User: Which surface does the binder cover on this carbohydrate-binding domain-containing protein from Planctomycetota?

Target sequence: MLDAICRRAFFQFELPVRFLVKAPRIDGDLRDWPRESLVPPLVELEGDDAFADVYWGWNDDGLFFACDVPNRKGPPKADADAWWKNDGVRICVDTRDARDVKRATRFCHFFYVLPVGGGPNRKAPLVGSHKMSRAKEPPPRCDLTLIKAAAHVERSAYQLEVFIPSACLNGWDPAEHPRIGIFYKIKDSGHGGQHLSVNDELGWNADPSTWATGVLVR

Starting minibinder: MSIVEEAKKKQDEIIKRLEEADVFSEEGVEKVKEKIVKSMEGTPHFTINEDGLDYFIEIAKKEKEKENK

The predicted pose of the binder on its target:
């Protein structure tokens, strides 16, 4: 009866986001990420296999994200001009974790990071931001060059690391607002999609109330 | 027990409650919602998303209406 529906939508998840005592270098090497930063593979609630390992972390300078996407039939693809058609990740953050607001506010951020497709030869990571549909107010523009991204690209896998500084996270205040809304989607041409707290059926890309709560813990 | 294992267990419980509930009366809907919300007390990593629950109640109504035809 209810098997074909996004079952994660029953829940509001509250996930720890661990403080990183030693900030990882943003170089594509995930060996310096602690196991405690690993995000639970919530897609398994619908019986799907998680194809990627995903990490969240923070320190006083900002928010860190990483993923490891193994078992590909080839390197990540970035053939299309439109960013959303290429392999990569969406990272969404609400520095207020507003559970009763269905439209994005100035505290809601939508970044995209592709492991390839940037730079003059399209071989570097590509970082961008996306204006969320029907937003009440977009966040202040930030200098996207302050967002650090690095990828390690292999024949059948890639690893991606991202650092989003507090200057790009309007309202970032871990002391007063340790609860943040978080979401990710990995789009992968070989594996499909992997989403944090809901799938594409529930409008996560416009409705921040569908995101999980990340609890910034020391 | 992992967050995923706990959530799978609660999912199964919630689905069963919705299948057994009287979803055609306001009283039956409120009763099943109260039971589901209360069953989540003490879980440290997740709570009920009431908007999601309301959506699933509407789907349960539609499925039971099909069975009655």
């Amino acid at each position: 009866m209810l098997d074909a529906i996004c079952r994660r939508a029953f829940f509001q998840f509250e996930l720890p986001v661990r403080f990183l005592v030693k900030a990882p270098r943003i170089d594509g090497d995930l060996r310096d990420w602690p196991r405690e930063s690993l995000v639970p593979p919530l897609v398994e609630l619908e019986g799907d296999d998680a194809f990627a390992d995903v990490y969240w972390g923070w320190n006083d300078d900002g928010l860190f994200f990483a993923c490891d996407v193994p078992n590909r039939k080839g390197p990540p693809k970035a053939d299309a001009d439109a960013w959303w058609k290429n392999d990569g990740v969406r990272i969404c953050v609400d520095t207020r974790d507003a559970r009763d607001v269905k439209r994005a506010t100035r505290f809601c951020h939508f970044f995209y990071v592709l492991p390839v497709g940037g730079g003059p030869n399209r071989k570097a990571p590509l970082v961008g931001s996306h204006k969320m549909s029907r937003a009440k107010e977009p966040p202040p523009r930030c200098d996207l060059t302050l967002i650090k991204a690095a990828a390690h690209v292999e024949r059948s896998a890639y690893q991606l690391e991202v650092f989003i500084p507090s200057a790009c996270l309007n309202g970032w205040d871990p002391a007063e607002h340790p609860r943040i809304g978080i979401f990710y989607k990995i789009k992968d041409s070989g594996h499909g999609g992997q989403h944090l707290s809901v799938n594409d059926e529930l409008g996560w890309n416009a409705d921040p109330s569908t995101w999980a709560t990340g609890v910034l813990v020391r | 027990m992992s967050i995923v294992e706990e959530a799978k267990k609660k999912q199964d419980e919630i689905i069963k409650r919705l299948e057994e509930a009287d979803v055609f009366s306001e009283e039956g809907v409120e009763k099943v919602k109260e039971k589901i919300v209360k069953s989540m007390e003490g879980t440290p990593h997740f709570t009920i998303n009431e908007d999601g629950l309301d959506y699933f109640i509407e789907i349960a109504k539609k499925e039971k209406e099909k069975e009655n035809k």

Model: It covers a largely hydrophobic patch, including helical Ile5-to-Phe10 surroundings near the target's N-terminus, the strand from Phe11 to Leu15, and nearby Leu45. The binder's first and third helices lie against this patch, and its short strand pairs with the target's. All structures and binding effects here, however believable, are computed rather than measured.

User: How does the candidate with p.Met40Trp and p.Asn49Ile fare?

Model: Predicted affinity decreases sharply, so the starting design remains the incumbent. Trp40 touches target Phe11 as methionine does, but Ile49 loses the loop's backbone hydrogen bond to target Phe10. Either the lost bond or the bulky indole could be responsible.

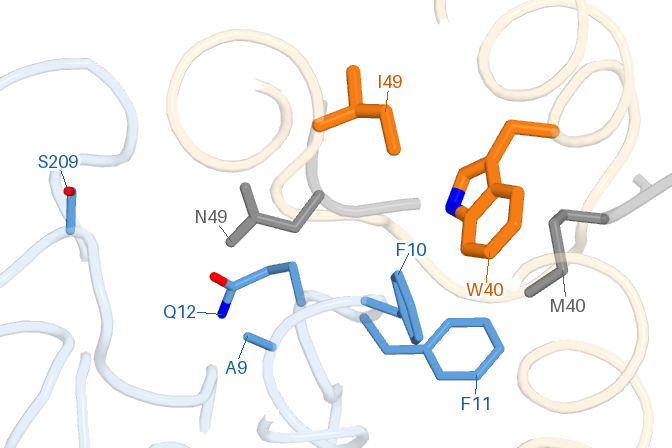
Substitutions p.Asn49Ile and p.Met40Trp near target Phe10 and Phe11, with old side chains gray, new ones orange and target residues blue. These views use one predicted model apiece and draw its polar contacts as dashes; a bond that most other predictions lack is treated as absent in the text.

User: What about p.Leu18Tyr with p.Thr47Ser?

Model: The pair is inferior by the score and is dropped. Ser47 keeps the strand's backbone bond to target Gln12, while Tyr18, in the first helix, loses leucine's contact with target Phe10. That loss may matter, as may serine's weaker preference for strands.

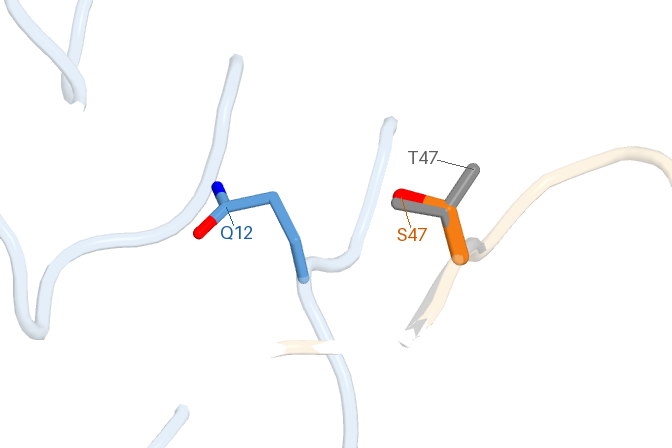
Substitution p.Thr47Ser beside target Gln12.

User: And p.Ile3Leu with p.Phe56Ile?

Model: Predicted affinity is about unchanged, and the incumbent stays. Leu3 settles against target Phe13, which isoleucine only grazes. In the third helix, Ile56 meets the same target residues as phenylalanine, Ile5, Ala9 and Phe10, suggesting that a ring is dispensable there.

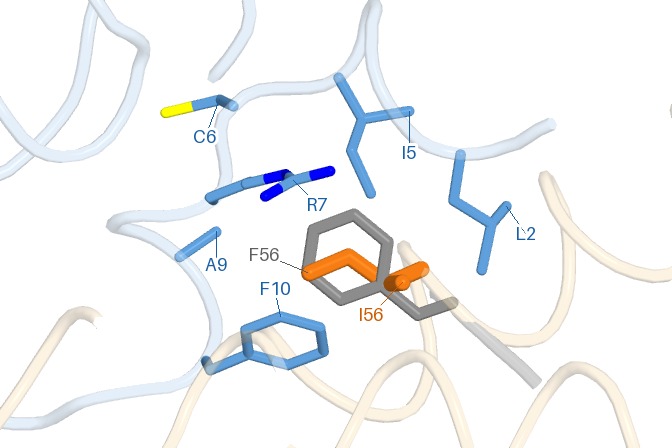
Substitution p.Phe56Ile near target Ile5, Ala9 and Phe10.

User: What does p.Met40Val do?

Model: It is favored by the calculation and becomes the incumbent. The shorter side chain, in the second helix, gives up contact with target Phe11, while binder His45 gains a hydrogen bond to the backbone of target Glu14. Perhaps removing bulk lets the neighboring strand settle.

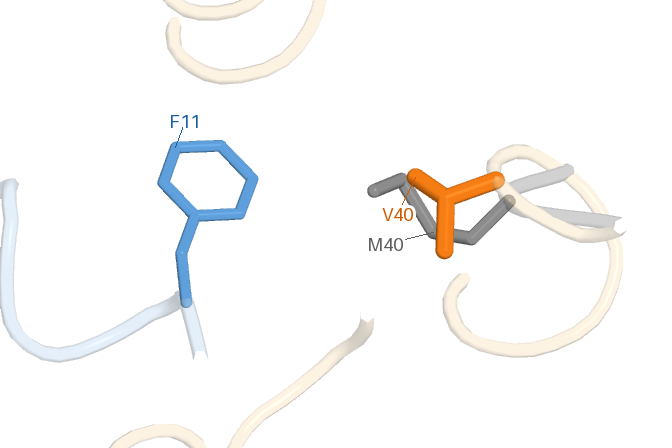
Substitution p.Met40Val near target Phe11.

User: How does p.Phe56Tyr compare?

Model: It is level by the score and is not kept. Tyr56 retains target Ile5 and Phe10 and adds hydrogen bonds to the backbone of target Cys6 and Arg7. These may only repay the cost of taking a hydroxyl out of water.

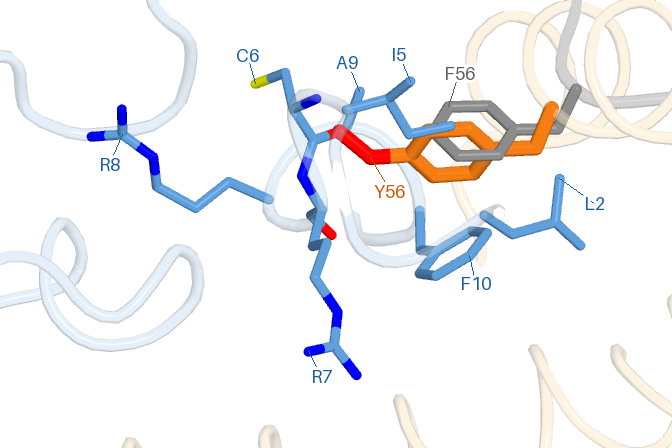
Substitution p.Phe56Tyr near target Ile5, Cys6, Arg7 and Phe10.

User: What happens with p.Val29Ile, p.Gly52Phe and p.Phe56Leu?

Model: Predicted affinity increases, and all three are carried forward. Glycine only brushes target Ala9, whereas Phe52, in the third helix, covers target Ile5, Ala9 and Phe10. Leu56 keeps just Phe10, and position 29 stays off the interface. Binder Asn49 also gains a hydrogen bond to the target's Ala9 backbone. The new ring plausibly fills a hydrophobic gap, though its effect is not isolated.

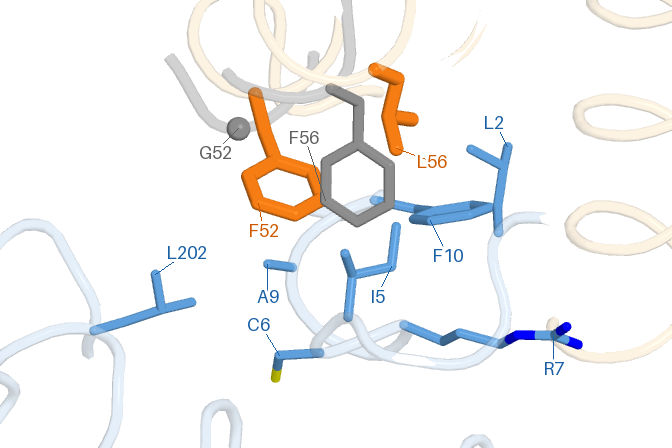
Substitutions p.Phe56Leu and p.Gly52Phe near target Ile5, Ala9 and Phe10.

User: And p.Ala7Val with p.Phe46Tyr?

Model: This candidate is much less likely to bind, by the model, and is discarded. Val7, in the first helix, adds target Phe13 to alanine's Phe11 and Leu45; Tyr46, on the strand, keeps target Phe11 and Phe13. The contacts do not explain the drop, though crowding or a buried hydroxyl might.

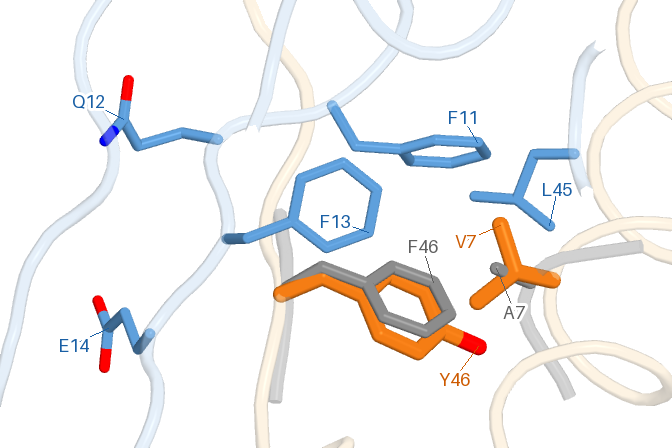
Substitutions p.Phe46Tyr and p.Ala7Val near target Phe11, Phe13 and Leu45.

User: What of p.Ile15Met with p.Asn49Asp?

Model: The calculation strongly disfavors them, so the incumbent holds. Met15, in the first helix, keeps target Phe10 and adds Leu2. Asp49 retains the backbone pairing with target Phe10 but loses the bond to Ala9. A carboxylate cannot donate a hydrogen bond as asparagine's amide can, which may contribute.

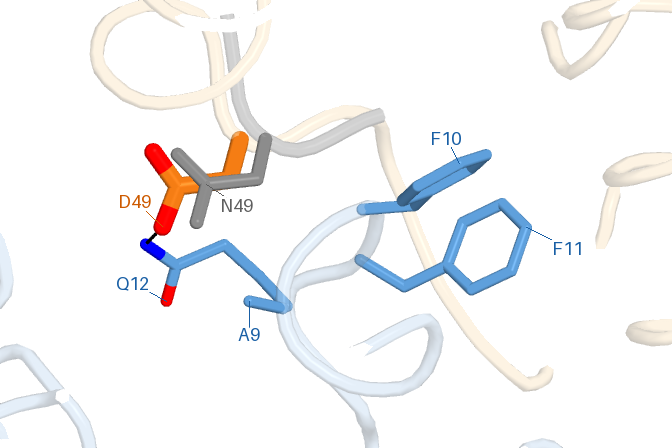
Substitution p.Asn49Asp near target Ala9, Phe10 and Phe11.

User: How do p.Phe52Ile and p.Glu63Ile fare?

Model: Predicted affinity decreases, and neither is kept. Ile52 reaches only target Ala9, releasing Ile5 and Phe10, while Ile63 touches target Met1 as glutamate does. Reduced hydrophobic coverage at 52 seems the likelier cause.

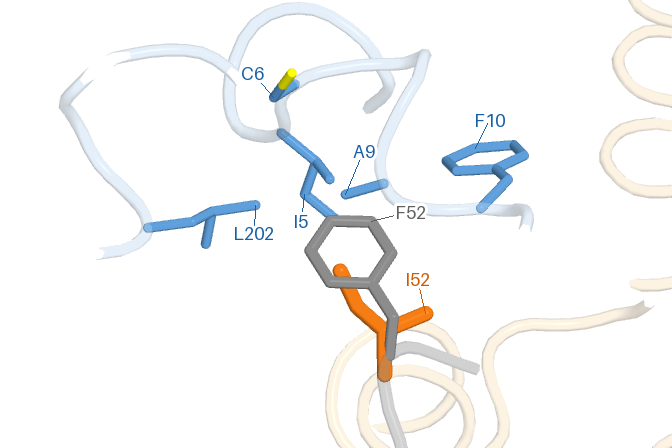
Substitution p.Phe52Ile near target Ile5, Ala9 and Phe10.

User: And p.Thr47Asn?

Model: The calculation shows no real preference, so threonine stays. Asn47 preserves the backbone bond to target Gln12 and adds a hydrogen bond to target Glu14, which water probably satisfies about as well.

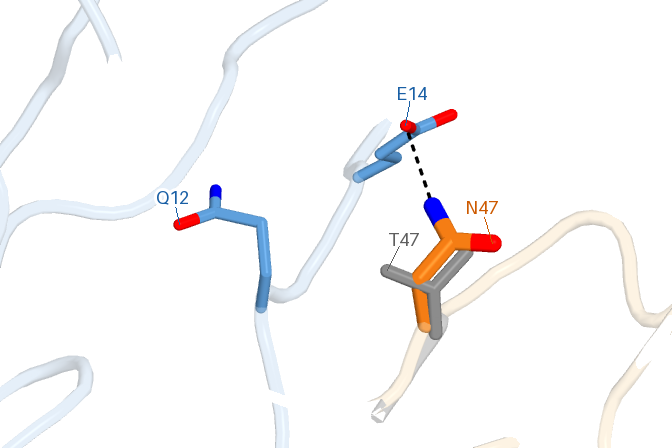
Substitution p.Thr47Asn beside target Gln12 and Glu14.

User: What about p.Ile48Leu with p.Leu56Tyr?

Model: This candidate is superior by the score and takes over as incumbent. Leu48, on the strand, eases away from target Phe11, while Tyr56 extends from target Phe10 to Leu2 and Ile5. Binder Gln11 gains a hydrogen bond to the target's Leu45 backbone. Broader coverage may help, but tyrosine earlier only matches phenylalanine, and the substitution at 48 could share the credit.

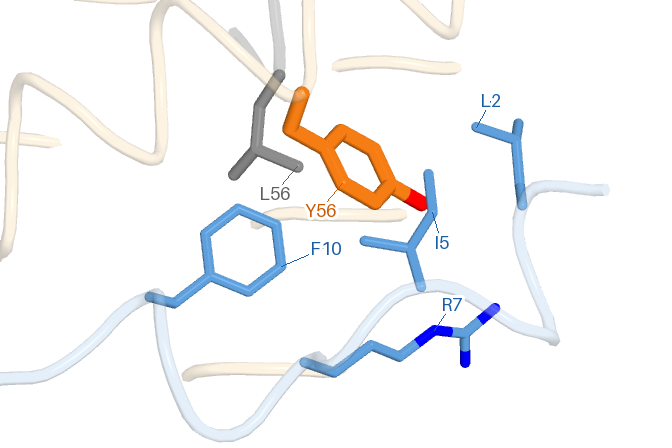
Substitution p.Leu56Tyr near target Leu2, Ile5 and Phe10.

User: What do p.Ala7Trp, p.Ile14Leu and p.Leu48Tyr do?

Model: They are far inferior by the score and are set aside. The model finds no reliable placement for the binder, so the new contacts are unknown. All three original residues lie by target Phe11, and two added rings may overfill that space.

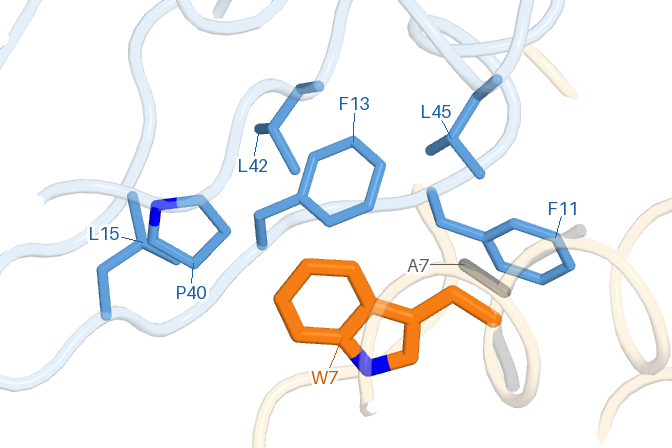
Substitution p.Ala7Trp near target Phe11, Phe13 and Leu45.

User: And p.Ile3Lys, p.Gln11Trp and p.Tyr56Met?

Model: Predicted affinity decreases greatly, leaving the incumbent in place. In the first helix, Trp11 loses glutamine's hydrogen bonds to the backbone of target Arg7 and Leu45, and Lys3 trades target Phe13 for Leu15. Met56 gives up target Leu2 and Ile5. Any of these losses could count.

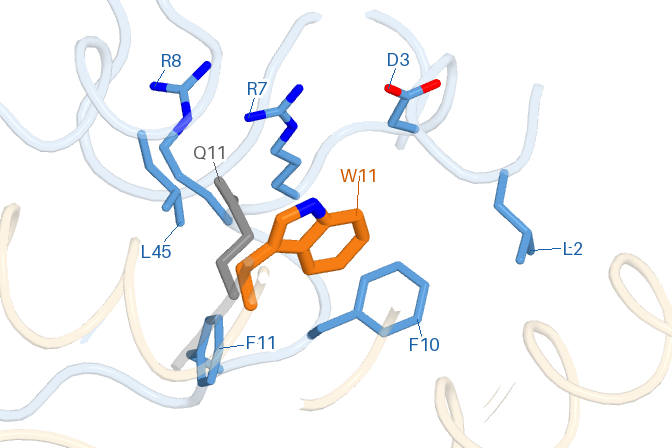
Substitution p.Gln11Trp near target Arg7, Phe10, Phe11 and Leu45.

User: Does p.Glu30Lys change anything?

Model: The design is about as likely to bind, by the model, and glutamate stays. Neither side chain at this second-helix position makes lasting target contact. Binder Gln11 loses its bond to target Leu45 without evident cost.

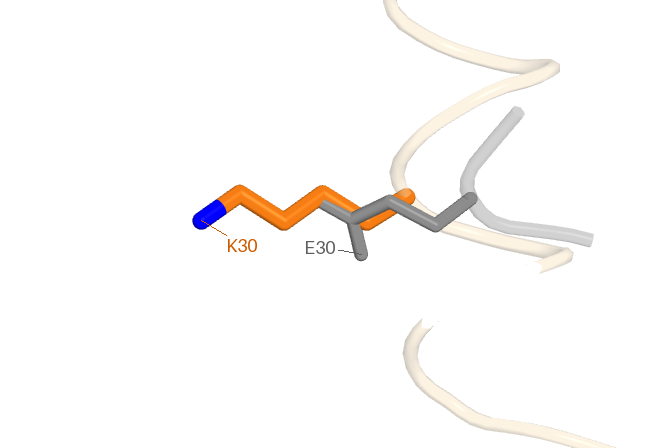
Substitution p.Glu30Lys, with no target residue close enough to draw.

User: And p.Lys66Glu?

Model: Predicted affinity holds steady, as does the incumbent. This position near the binder's C-terminus stays clear of the target with either charge, which probably explains the indifference.

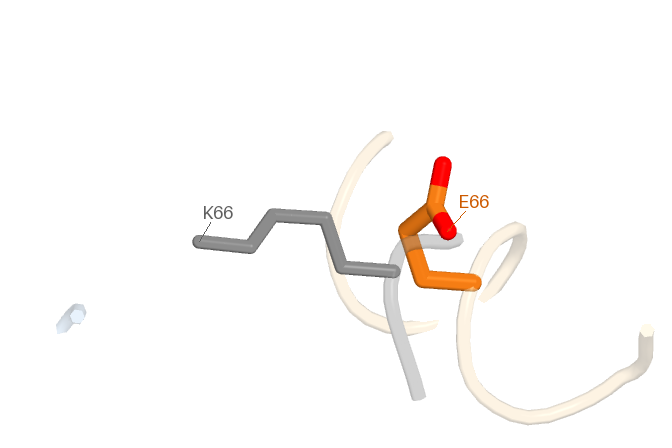
Substitution p.Lys66Glu, with no target residue near enough to show.

User: How about p.Asn49Gln with p.Tyr56Leu?

Model: The calculation disfavors the pair, and it is dropped. Gln49 keeps asparagine's hydrogen bonds and adds one to the target's Phe11 backbone, while Leu56 loses target Leu2. Binder Asp12 gains a salt bridge with target Arg7. Reduced coverage at 56 or a more flexible side chain at 49 may outweigh those gains.

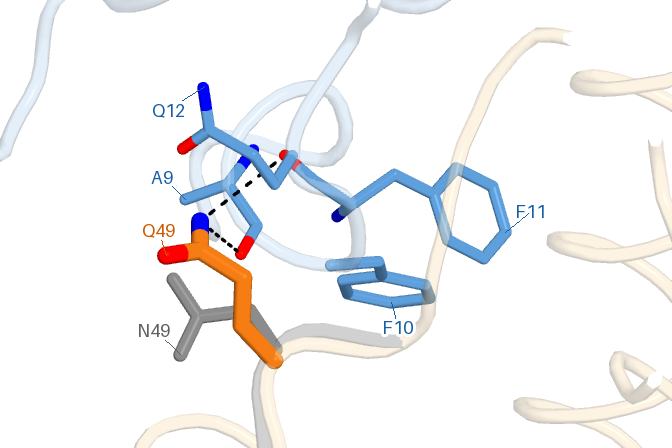
Substitution p.Asn49Gln near target Ala9, Phe10 and Phe11.

User: Which design is best overall?

Model: The incumbent, carrying p.Val29Ile, p.Met40Val, p.Ile48Leu, p.Gly52Phe and p.Phe56Tyr. It is far superior to the start by the score, and its predicted interface is confident.

Final sequence: MSIVEEAKKKQDEIIKRLEEADVFSEEGIEKVKEKIVKSVEGTPHFTLNEDFLDYYIEIAKKEKEKENK

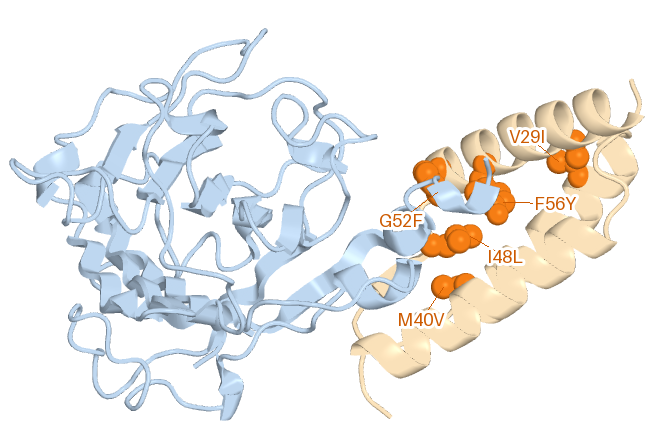
The whole final complex, with the target pale blue, the binder pale orange and side chains that differ from the start as orange spheres.

User: What does this target want from a binder?

Model: The predictions favor hydrophobic cover around target Phe10 and Phe11, supplied by binder Ala7, Ile14, Ile15 and Phe46, with aromatic rings at 52 and 56 extending toward target Ile5 and Leu2. Binder residues 45, 47 and 49 pair with the target's backbone, and the amides of Gln11 and Asn49 suit its available backbone groups. Compact valine is preferred to methionine at 40.

They argue against enlarging Ala7, shrinking Phe52, or replacing Gln11 or Asn49, though each warning rests on combined substitutions. Extra hydrogen bonds alone, or charge reversals away from the interface, bring no predicted gain.